Scientist: The target is single-stranded DNA-binding protein: MLNKCQIIGHLGADPEMRNSASGALVATFNVAVNYWFRDSDGASQEQTEWYSVVVSGREAELCQQYLFKGSRVYCEGPNRTRQYQTQEGELRYVTELYARSVKFLSPRSASPGTGPSESSFESDGAEPF

The starting minibinder is: SDFEAIFAAIAAEAGDDPEVLREFIYDVQENIRYMEENGFDPEEIASYRRFLAKLQEMLREIS

Modelled complex:
Amino acid sequence: MLNKCQIIGHLGADPEMRNSASGALVATFNVAVNYWFRDSDGASQEQTEWYSVVVSGREAELCQQYLFKGSRVYCEGPNRTRQYQTQEGELRYVTELYARSVKFLSPRSASPGTGPSESSFESDGAEPF
Amino acid sequence: SDFEAIFAAIAAEAGDDPEVLREFIYDVQENIRYMEENGFDPEEIASYRRFLAKLQEMLREIS
């Protein structure tokens, strides 16, 4: 049996970090994947698919260090669907890519100009660091 | 391999446009620099270097 998903796309937000029940580090992030196809009329169409990606262990540490909103990334691993219950008691299903391999395709300095510049002194209530 | 899939995707996006390919090459070079400066696994860095070499070869072929 084969369950292998490969995506290249961009992060929608910085990775969220947590620890599993066993104490292993886990990174989660959403990846936007754009692709083109021809519709029945022969016209080019573009669609964006969102993938929920889960990374654990050492790879999660690397994701924390390297990835940020807008980062281009390659992820490979099985897709798995799990069930959870909302606070209202409704059952929901989520499909996640459990990445076994992550390759970083944007440099860390490729952030959209949101570096840790502190030229404004009006942000005394925020901790940008 | 993972980098073979990535290379195919980049080649499809770049086509015969060397400027698109130069942009990807710059990004990979910056990735490698960051990894070296931050103590990433040498074998991981080597895999990116091999990938960079393939991109540079492609640039020479379409230039």
């Amino acid at each position: 049996m084969l369950n292998k998903c490969q995506i290249i796309g961009h992060l929608g937000a910085d990775p969220e970090m947590r620890n599993s029940a066993s104490g292993a580090l886990v990174a989660t992030f959403n990846v936007a994947v754009n692709y083109w196809f021809r519709d029945s009329d022969g016209a080019s169409q573009e669609q964006t698919e969102w993938y929920s990606v889960v990374v654990s262990g050492r790879e999660a540490e690397l994701c924390q260090q390297y990835l940020f909103k807008g980062s281009r990334v390659y992820c490979e691993g099985p897709n798995r669907t799990r069930q959870y219950q909302t606070q209202e008691g409704e059952l929901r299903y989520v499909t996640e890519l459990y990445a076994r391999s992550v390759k970083f395709l944007s440099p860390r300095s490729a952030s959209p100009g949101t570096g840790p510049s502190e030229s404004s002194f009006e942000s005394d209530g925020a901790e940008p660091f | 391999s993972d980098f073979e899939a990535i290379f195919a995707a980049i080649a499809a996006e770049a086509g015969d446009d060397p400027e698109v390919l130069r942009e990807f090459i710059y990004d990979v070079q910056e990735n490698i620099r960051y990894m070296e400066e931050n103590g990433f696994d040498p074998e991981e860095i080597a895999s990116y270097r091999r990938f960079l070499a393939k991109l540079q070869e492609m640039l020479r072929e379409i230039s």

All structures and binding effects discussed here are computed, not measured.

What does A9L+N31L do to the binder?

Colleague: It is predicted to boost binding and becomes the incumbent. In helix 1, A9 only grazes target I8, whereas leucine reaches target Q6, I8 and Y74. In helix 2, L31 trades a hydrogen bond to the target's F104 backbone for contact with its S106 and P107. Binder F24 also gains target I8. Broader nonpolar contact probably helps, though neither mutation can be credited alone.

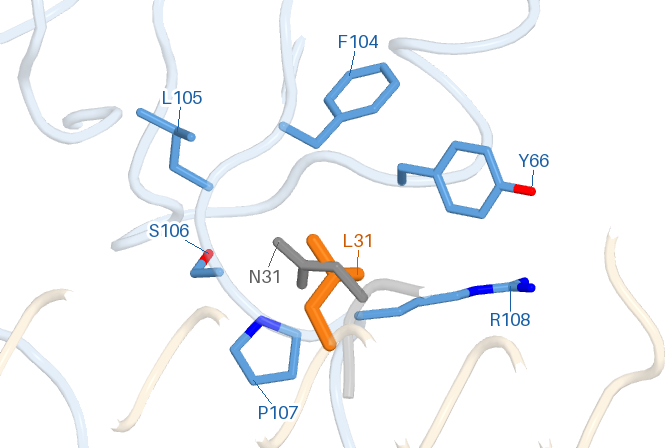
N31L beside target Y66 and F104 to R108, with the old side chain gray, the new one orange and target residues blue. Here and below, any dashes link polar atoms that lie close in one sampled model; the text goes by what most predictions agree on, which may be fewer bonds.

Scientist: What about adding A5L+D27E?

Colleague: That is predicted to diminish binding sharply. In the incumbent, A5 in helix 1 rests against target Y74, and D27 in helix 2 forms a salt bridge with target R72. Glutamate keeps the charge but is longer, and leucine adds bulk. Either might spoil the fit, but the design has no reliable pose to inspect.

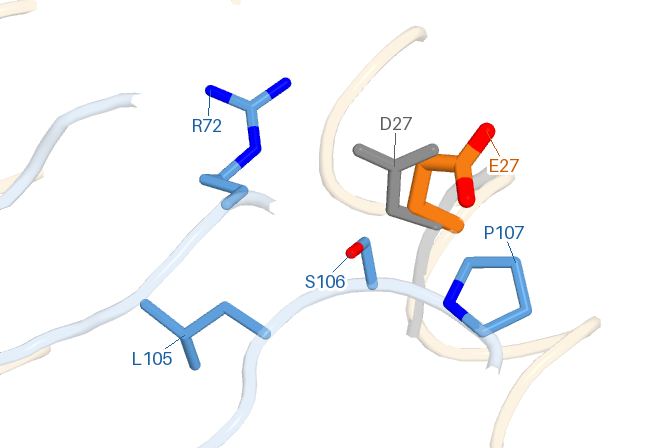
D27E overlaid on the earlier pose, near target R72, S106 and P107.

Scientist: How does I6W+F24W fare?

Colleague: Predicted binding is greatly diminished. Binder I6, in helix 1, nestles among target I8, Y74, K103 and L105, while F24, in helix 2, meets target I8 and R72. Tryptophan may be too large for one or both sites, although no dependable complex emerges to confirm it.

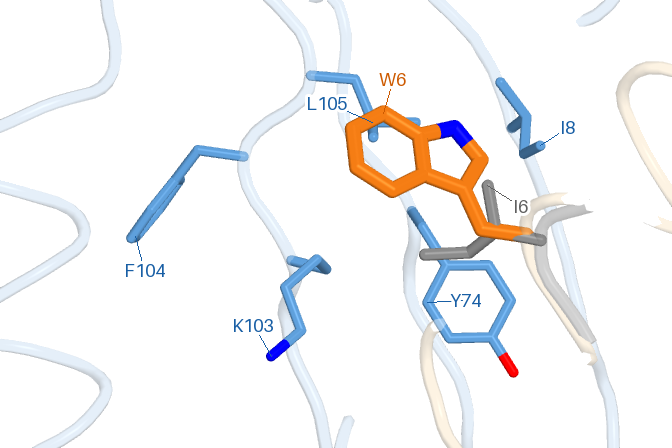
I6W overlaid on the earlier pose, among target I8, Y74, K103 and L105.

Scientist: And D2E+D27Y?

Colleague: This pair is also predicted to diminish binding steeply. In helix 1, D2 hydrogen-bonds to target S101, a bond that a longer side chain could misalign. Tyrosine at binder position 27 removes the charge that pairs with target R72. Both explanations are inferences, since the new placement is uncertain.

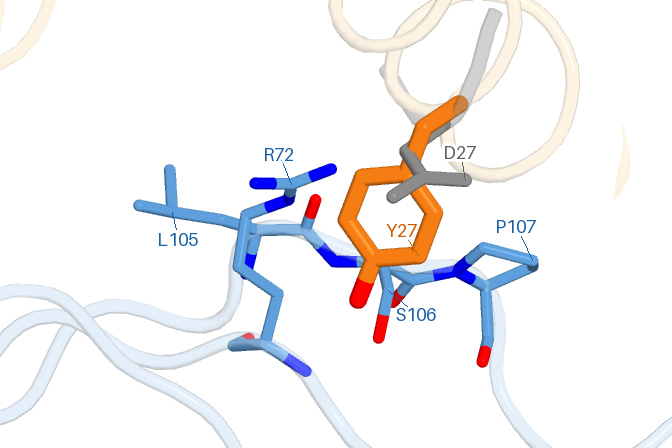
D27Y overlaid on the earlier pose, near target R72, S106 and P107.

Scientist: What happens with D2G+I10T?

Colleague: Binding is predicted to diminish severely. Glycine removes the side chain that meets target Y74, S101 and K103. Binder I10 only brushes target I8, but glycine and threonine both favor helices less than the residues they replace, so helix 1 may suffer. The design finds no convincing position on the target.

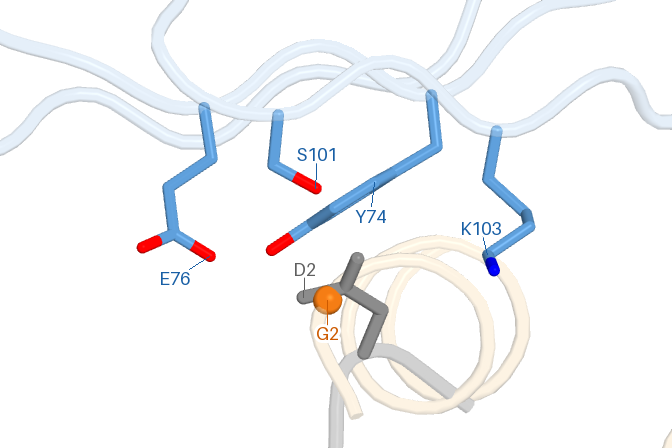
D2G overlaid on the earlier pose, with target Y74, E76, S101 and K103.

Scientist: What is the effect of I6L+Y34W?

Colleague: It is predicted to diminish binding. Binder L6 keeps isoleucine's neighbors, and W34, in helix 2, retains target R108 while adding target Y66. However, binder D2 and A5 both lose contact with target Y74. Perhaps the different branching or the larger ring changes how helix 1 sits.

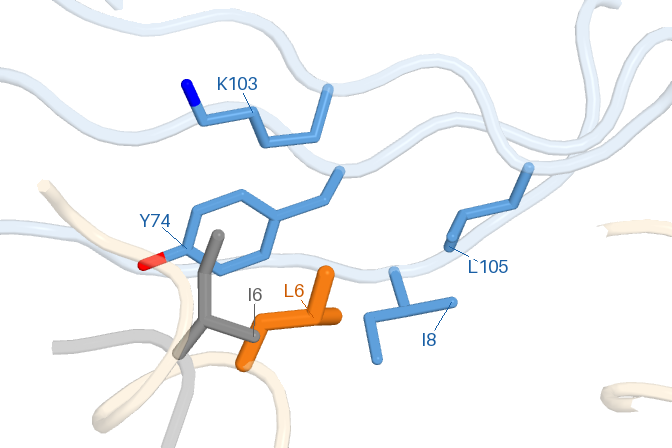
I6L among target I8, Y74, K103 and L105.

Scientist: How about E13R+E23K?

Colleague: Those mutations are predicted to diminish binding greatly. E13, in binder helix 1, skims target N34, and E23, in helix 2, skims target R72. Making both positive plausibly works against a target surface bearing R72, K103 and R108, though there is no trustworthy pose to show this.

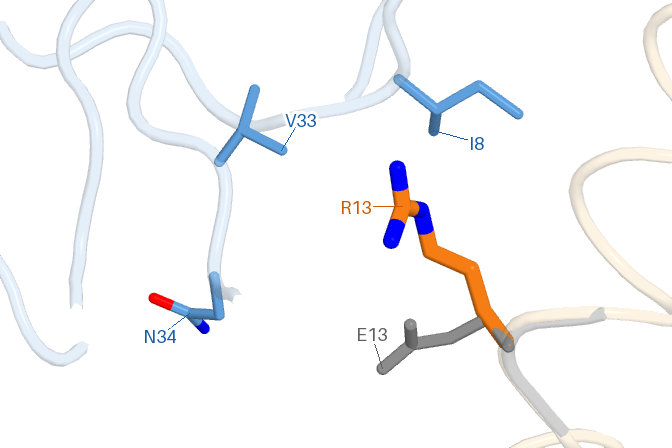
E13R overlaid on the earlier pose, near target I8, V33 and N34.

Scientist: Where does F3W+M58L lead?

Colleague: To diminished binding, in the prediction. In helix 1, W3 lies against target K103 as phenylalanine does, and position 58 in helix 3 makes no lasting target contact either way. The binder shifts and its F24 loses target I8, but the contacts don't reveal which mutation is responsible.

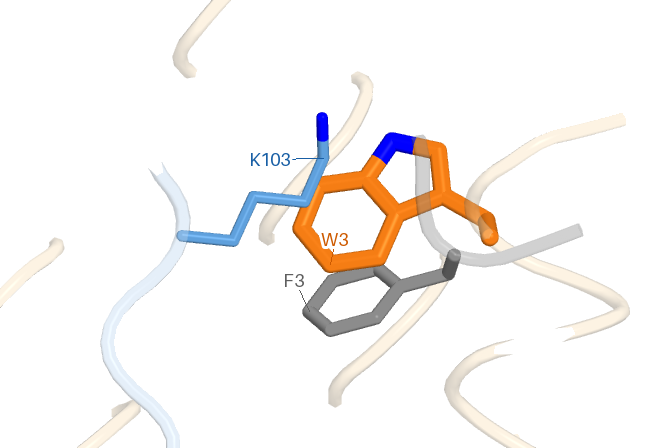
F3W next to target K103.

Scientist: What does A5L+E30F do?

Colleague: It is predicted to diminish binding by a wide margin. In the incumbent, A5 touches target Y74, and E30, in helix 2, touches target P107. The new complex is too uncertain to interpret. Crowding at position 5 would fit both A5L designs, but replacing an acid with a ring near this basic surface could also matter.

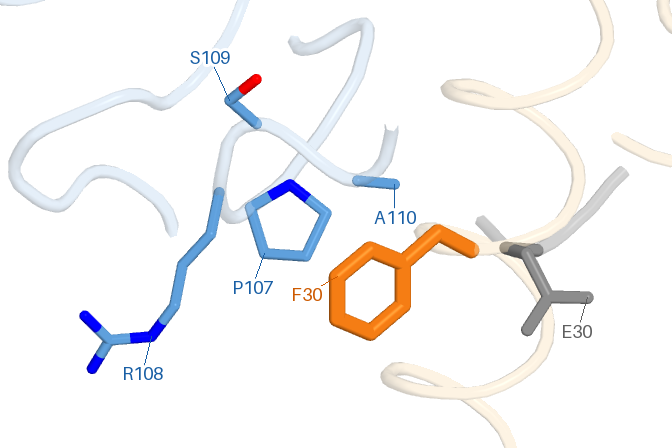
E30F beside target P107, R108, S109 and A110.

Scientist: What does L9M+V28I do?

Colleague: It is predicted to boost binding, making it the new incumbent. The binder's flexible M9 keeps target Q6, I8 and Y74 and also reaches target I7. In helix 2, V28 hardly reaches target L105, while the larger I28 settles against it. Binder A5 loses target Y74, but the pair seems to fill nonpolar space better overall.

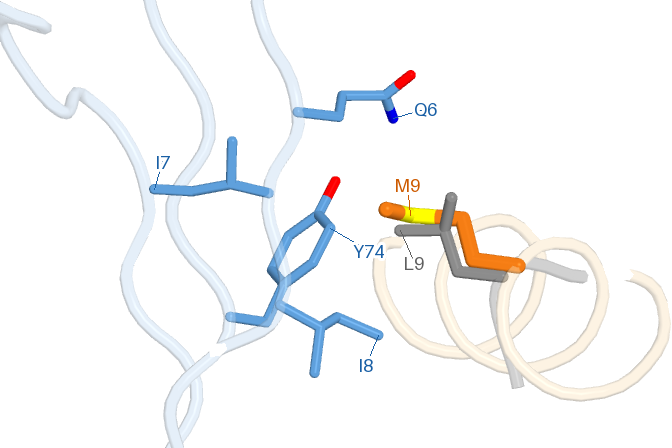
L9M with target Q6, I7, I8 and Y74.

Scientist: How does D2Y+M9Y compare?

Colleague: Predicted binding diminishes. Binder Y2 removes a negative charge near target E76 but forfeits the hydrogen bond to target S101. Binder Y9 bonds to target R72 while leaving target Q6, I7 and Y74. The binder moves, separating its I28 from target L105, so the losses apparently outweigh the gains.

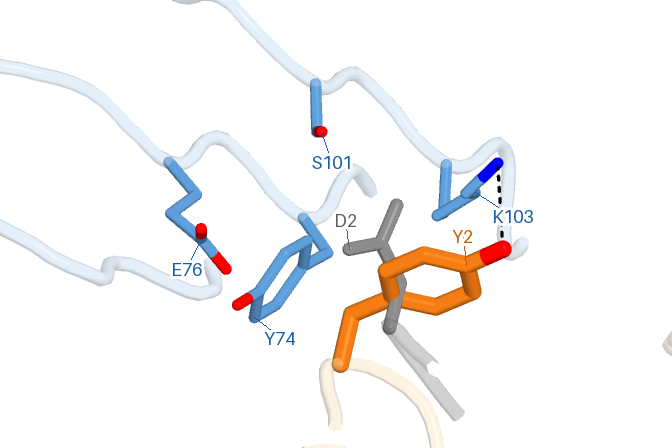
D2Y with target Y74, E76, S101 and K103.

Scientist: And I28A+F51Y?

Colleague: That design is predicted to diminish binding drastically. Binder A28 no longer holds target L105, although Y51, in helix 3, meets that leucine more fully than phenylalanine does. Binder D2 also loses target Y74 and S101. A gap and a new hydroxyl beside a nonpolar side chain may be a poor substitute for isoleucine.

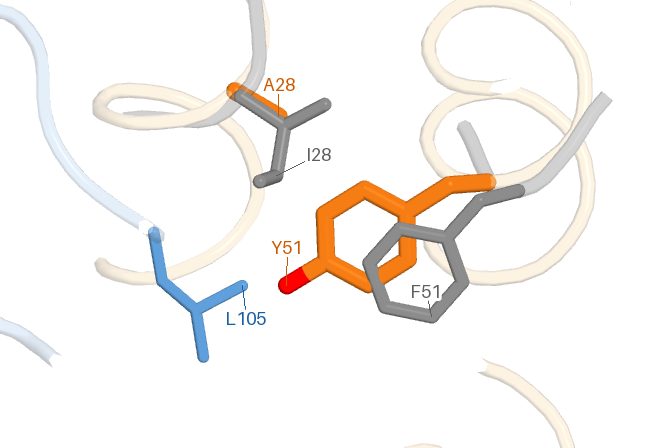
F51Y and I28A around target L105.

Scientist: What comes of D27N+Y34I?

Colleague: Sharply diminished binding is predicted. Asparagine resembles binder D27 in shape but lacks the charge for a salt bridge with target R72. Isoleucine removes the ring lying against target Y66 and R108. With no credible pose, either loss remains a possible cause.

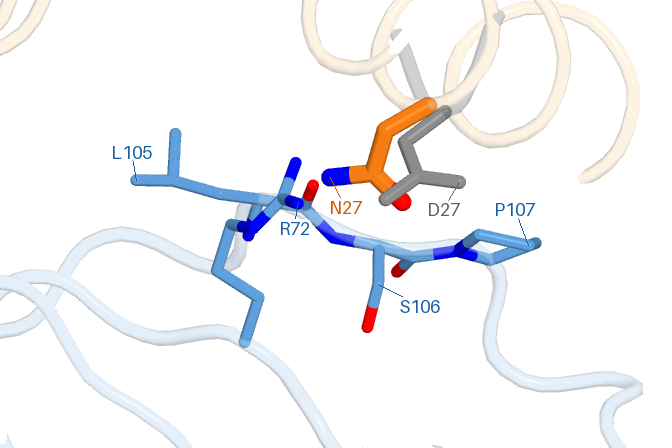
D27N overlaid on the earlier pose, near target R72, S106 and P107.

Scientist: What about D17N+F24Y?

Colleague: The pair is predicted to boost binding and takes over as incumbent. Binder Y24 keeps its contacts with target I8 and R72 and adds a hydrogen bond to that arginine, while binder D27 loses target P107. Position 17, in a binder loop, has no persistent target contact before or after. The new bond is the likelier explanation, though D17N could contribute indirectly.

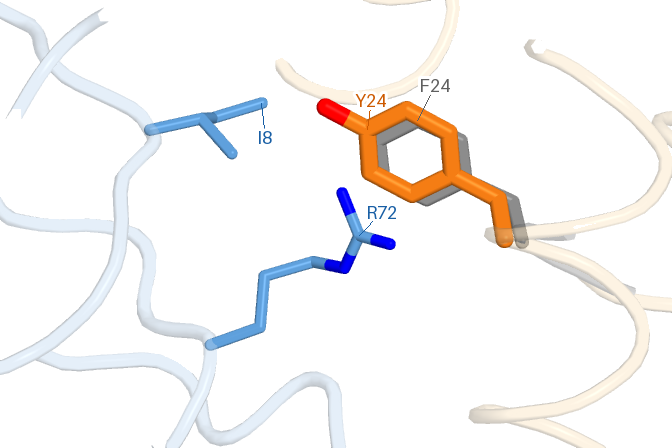
F24Y beside target I8 and R72.

Scientist: How does M9L+E61R turn out?

Colleague: Predicted binding is essentially unchanged, so the incumbent stays. Binder L9 gives up target I7, while binder A5 regains target Y74. Position 61, in helix 3, stays off the interface. Leucine and methionine thus look comparable at position 9, hinting that V28I matters in the earlier gain.

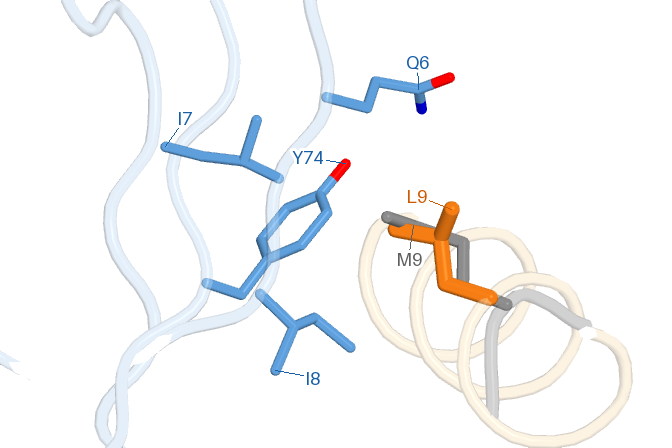
M9L with target Q6, I7, I8 and Y74.

Scientist: What happens with F3W+I6V?

Colleague: Binding is predicted to diminish. Binder W3 still meets target K103, but the shorter V6 no longer reaches target I8. Binder Y24 also loses target I8 and its hydrogen bond to target R72. Thinner coverage of that patch is a plausible cause, though the two mutations can't be separated.

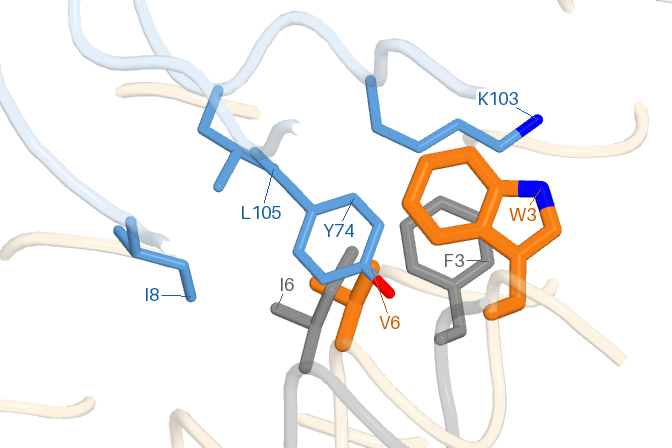
I6V and F3W with target I8, Y74, K103 and L105.

Scientist: And with I10F+D27Q?

Colleague: This design is predicted to diminish binding heavily. Binder Q27 loses the salt bridge with target R72 and touches target P107, while binder F10 reaches target R72 and L105. The binder repositions, pulling its M9 off target Q6, I7 and Y74. New salt bridges, from binder D2 to target K103 and binder E13 to target R72, apparently don't compensate.

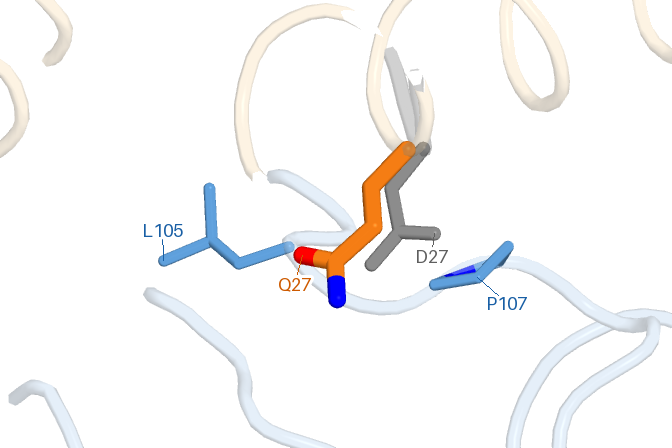
D27Q near target L105 and P107, with the old binder overlaid on the new pose.

Scientist: What is the effect of F3W+F40Y?

Colleague: It is predicted to diminish binding. Binder W3 keeps target K103, and Y40, in a binder loop, keeps target Y66. Elsewhere, binder Y24 loses its hydrogen bond to target R72, and binder L31 exchanges target L105 for Y66 and F104. Every design containing F3W fares worse, which casts suspicion on it, although it never appears alone.

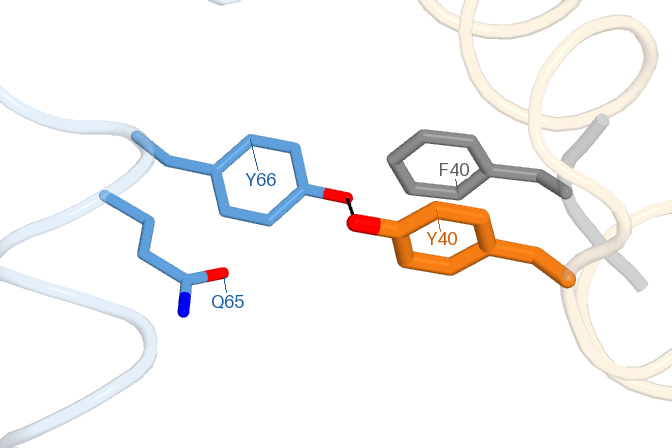
F40Y beside target Q65 and Y66.

Scientist: Which design is best overall?

Colleague: The incumbent, carrying A9M+D17N+F24Y+V28I+N31L. Together these mutations are predicted to boost binding greatly over the start, with a confidently modelled interface. Its sequence is: SDFEAIFAMIAAEAGDNPEVLREYIYDIQELIRYMEENGFDPEEIASYRRFLAKLQEMLREIS

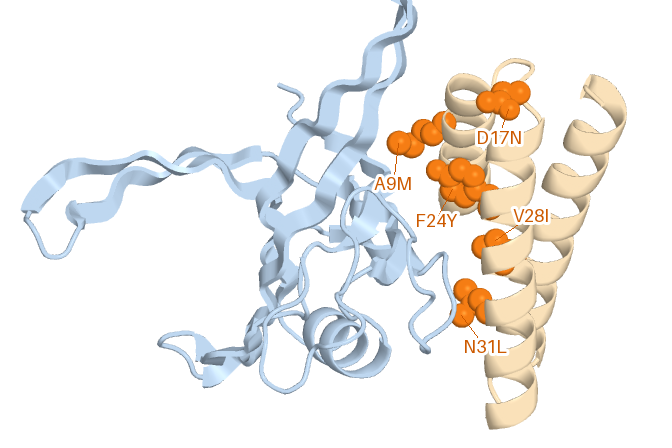
The final complex, with the target pale blue, the binder pale orange and side chains that differ from the start as orange spheres.

Scientist: So what does this target want from a binder?

Colleague: The predictions favor medium-sized nonpolar side chains over target I8, Y74, L105 and P107. On the binder, that means isoleucine at 6 and 28, methionine or leucine at 9, and leucine at 31. Target R72 is best served by a salt bridge from binder D27 and a hydrogen bond from binder Y24. Around this center, the best design keeps D2 bonded to target S101, Y48 bonded to the target's F104 backbone, F3 against target K103, E30 against target P107, and Y34 and F40 against target Y66.

Because the mutations come in pairs, the warnings are tentative. Every design replacing binder D27 fares far worse, even with glutamate, and every design replacing binder D2 or I6 loses ground. The predictions also disfavor binders with extra bulk at 3 or 5, tyrosine at 9, alanine at 28, or positive charges at 13 and 23.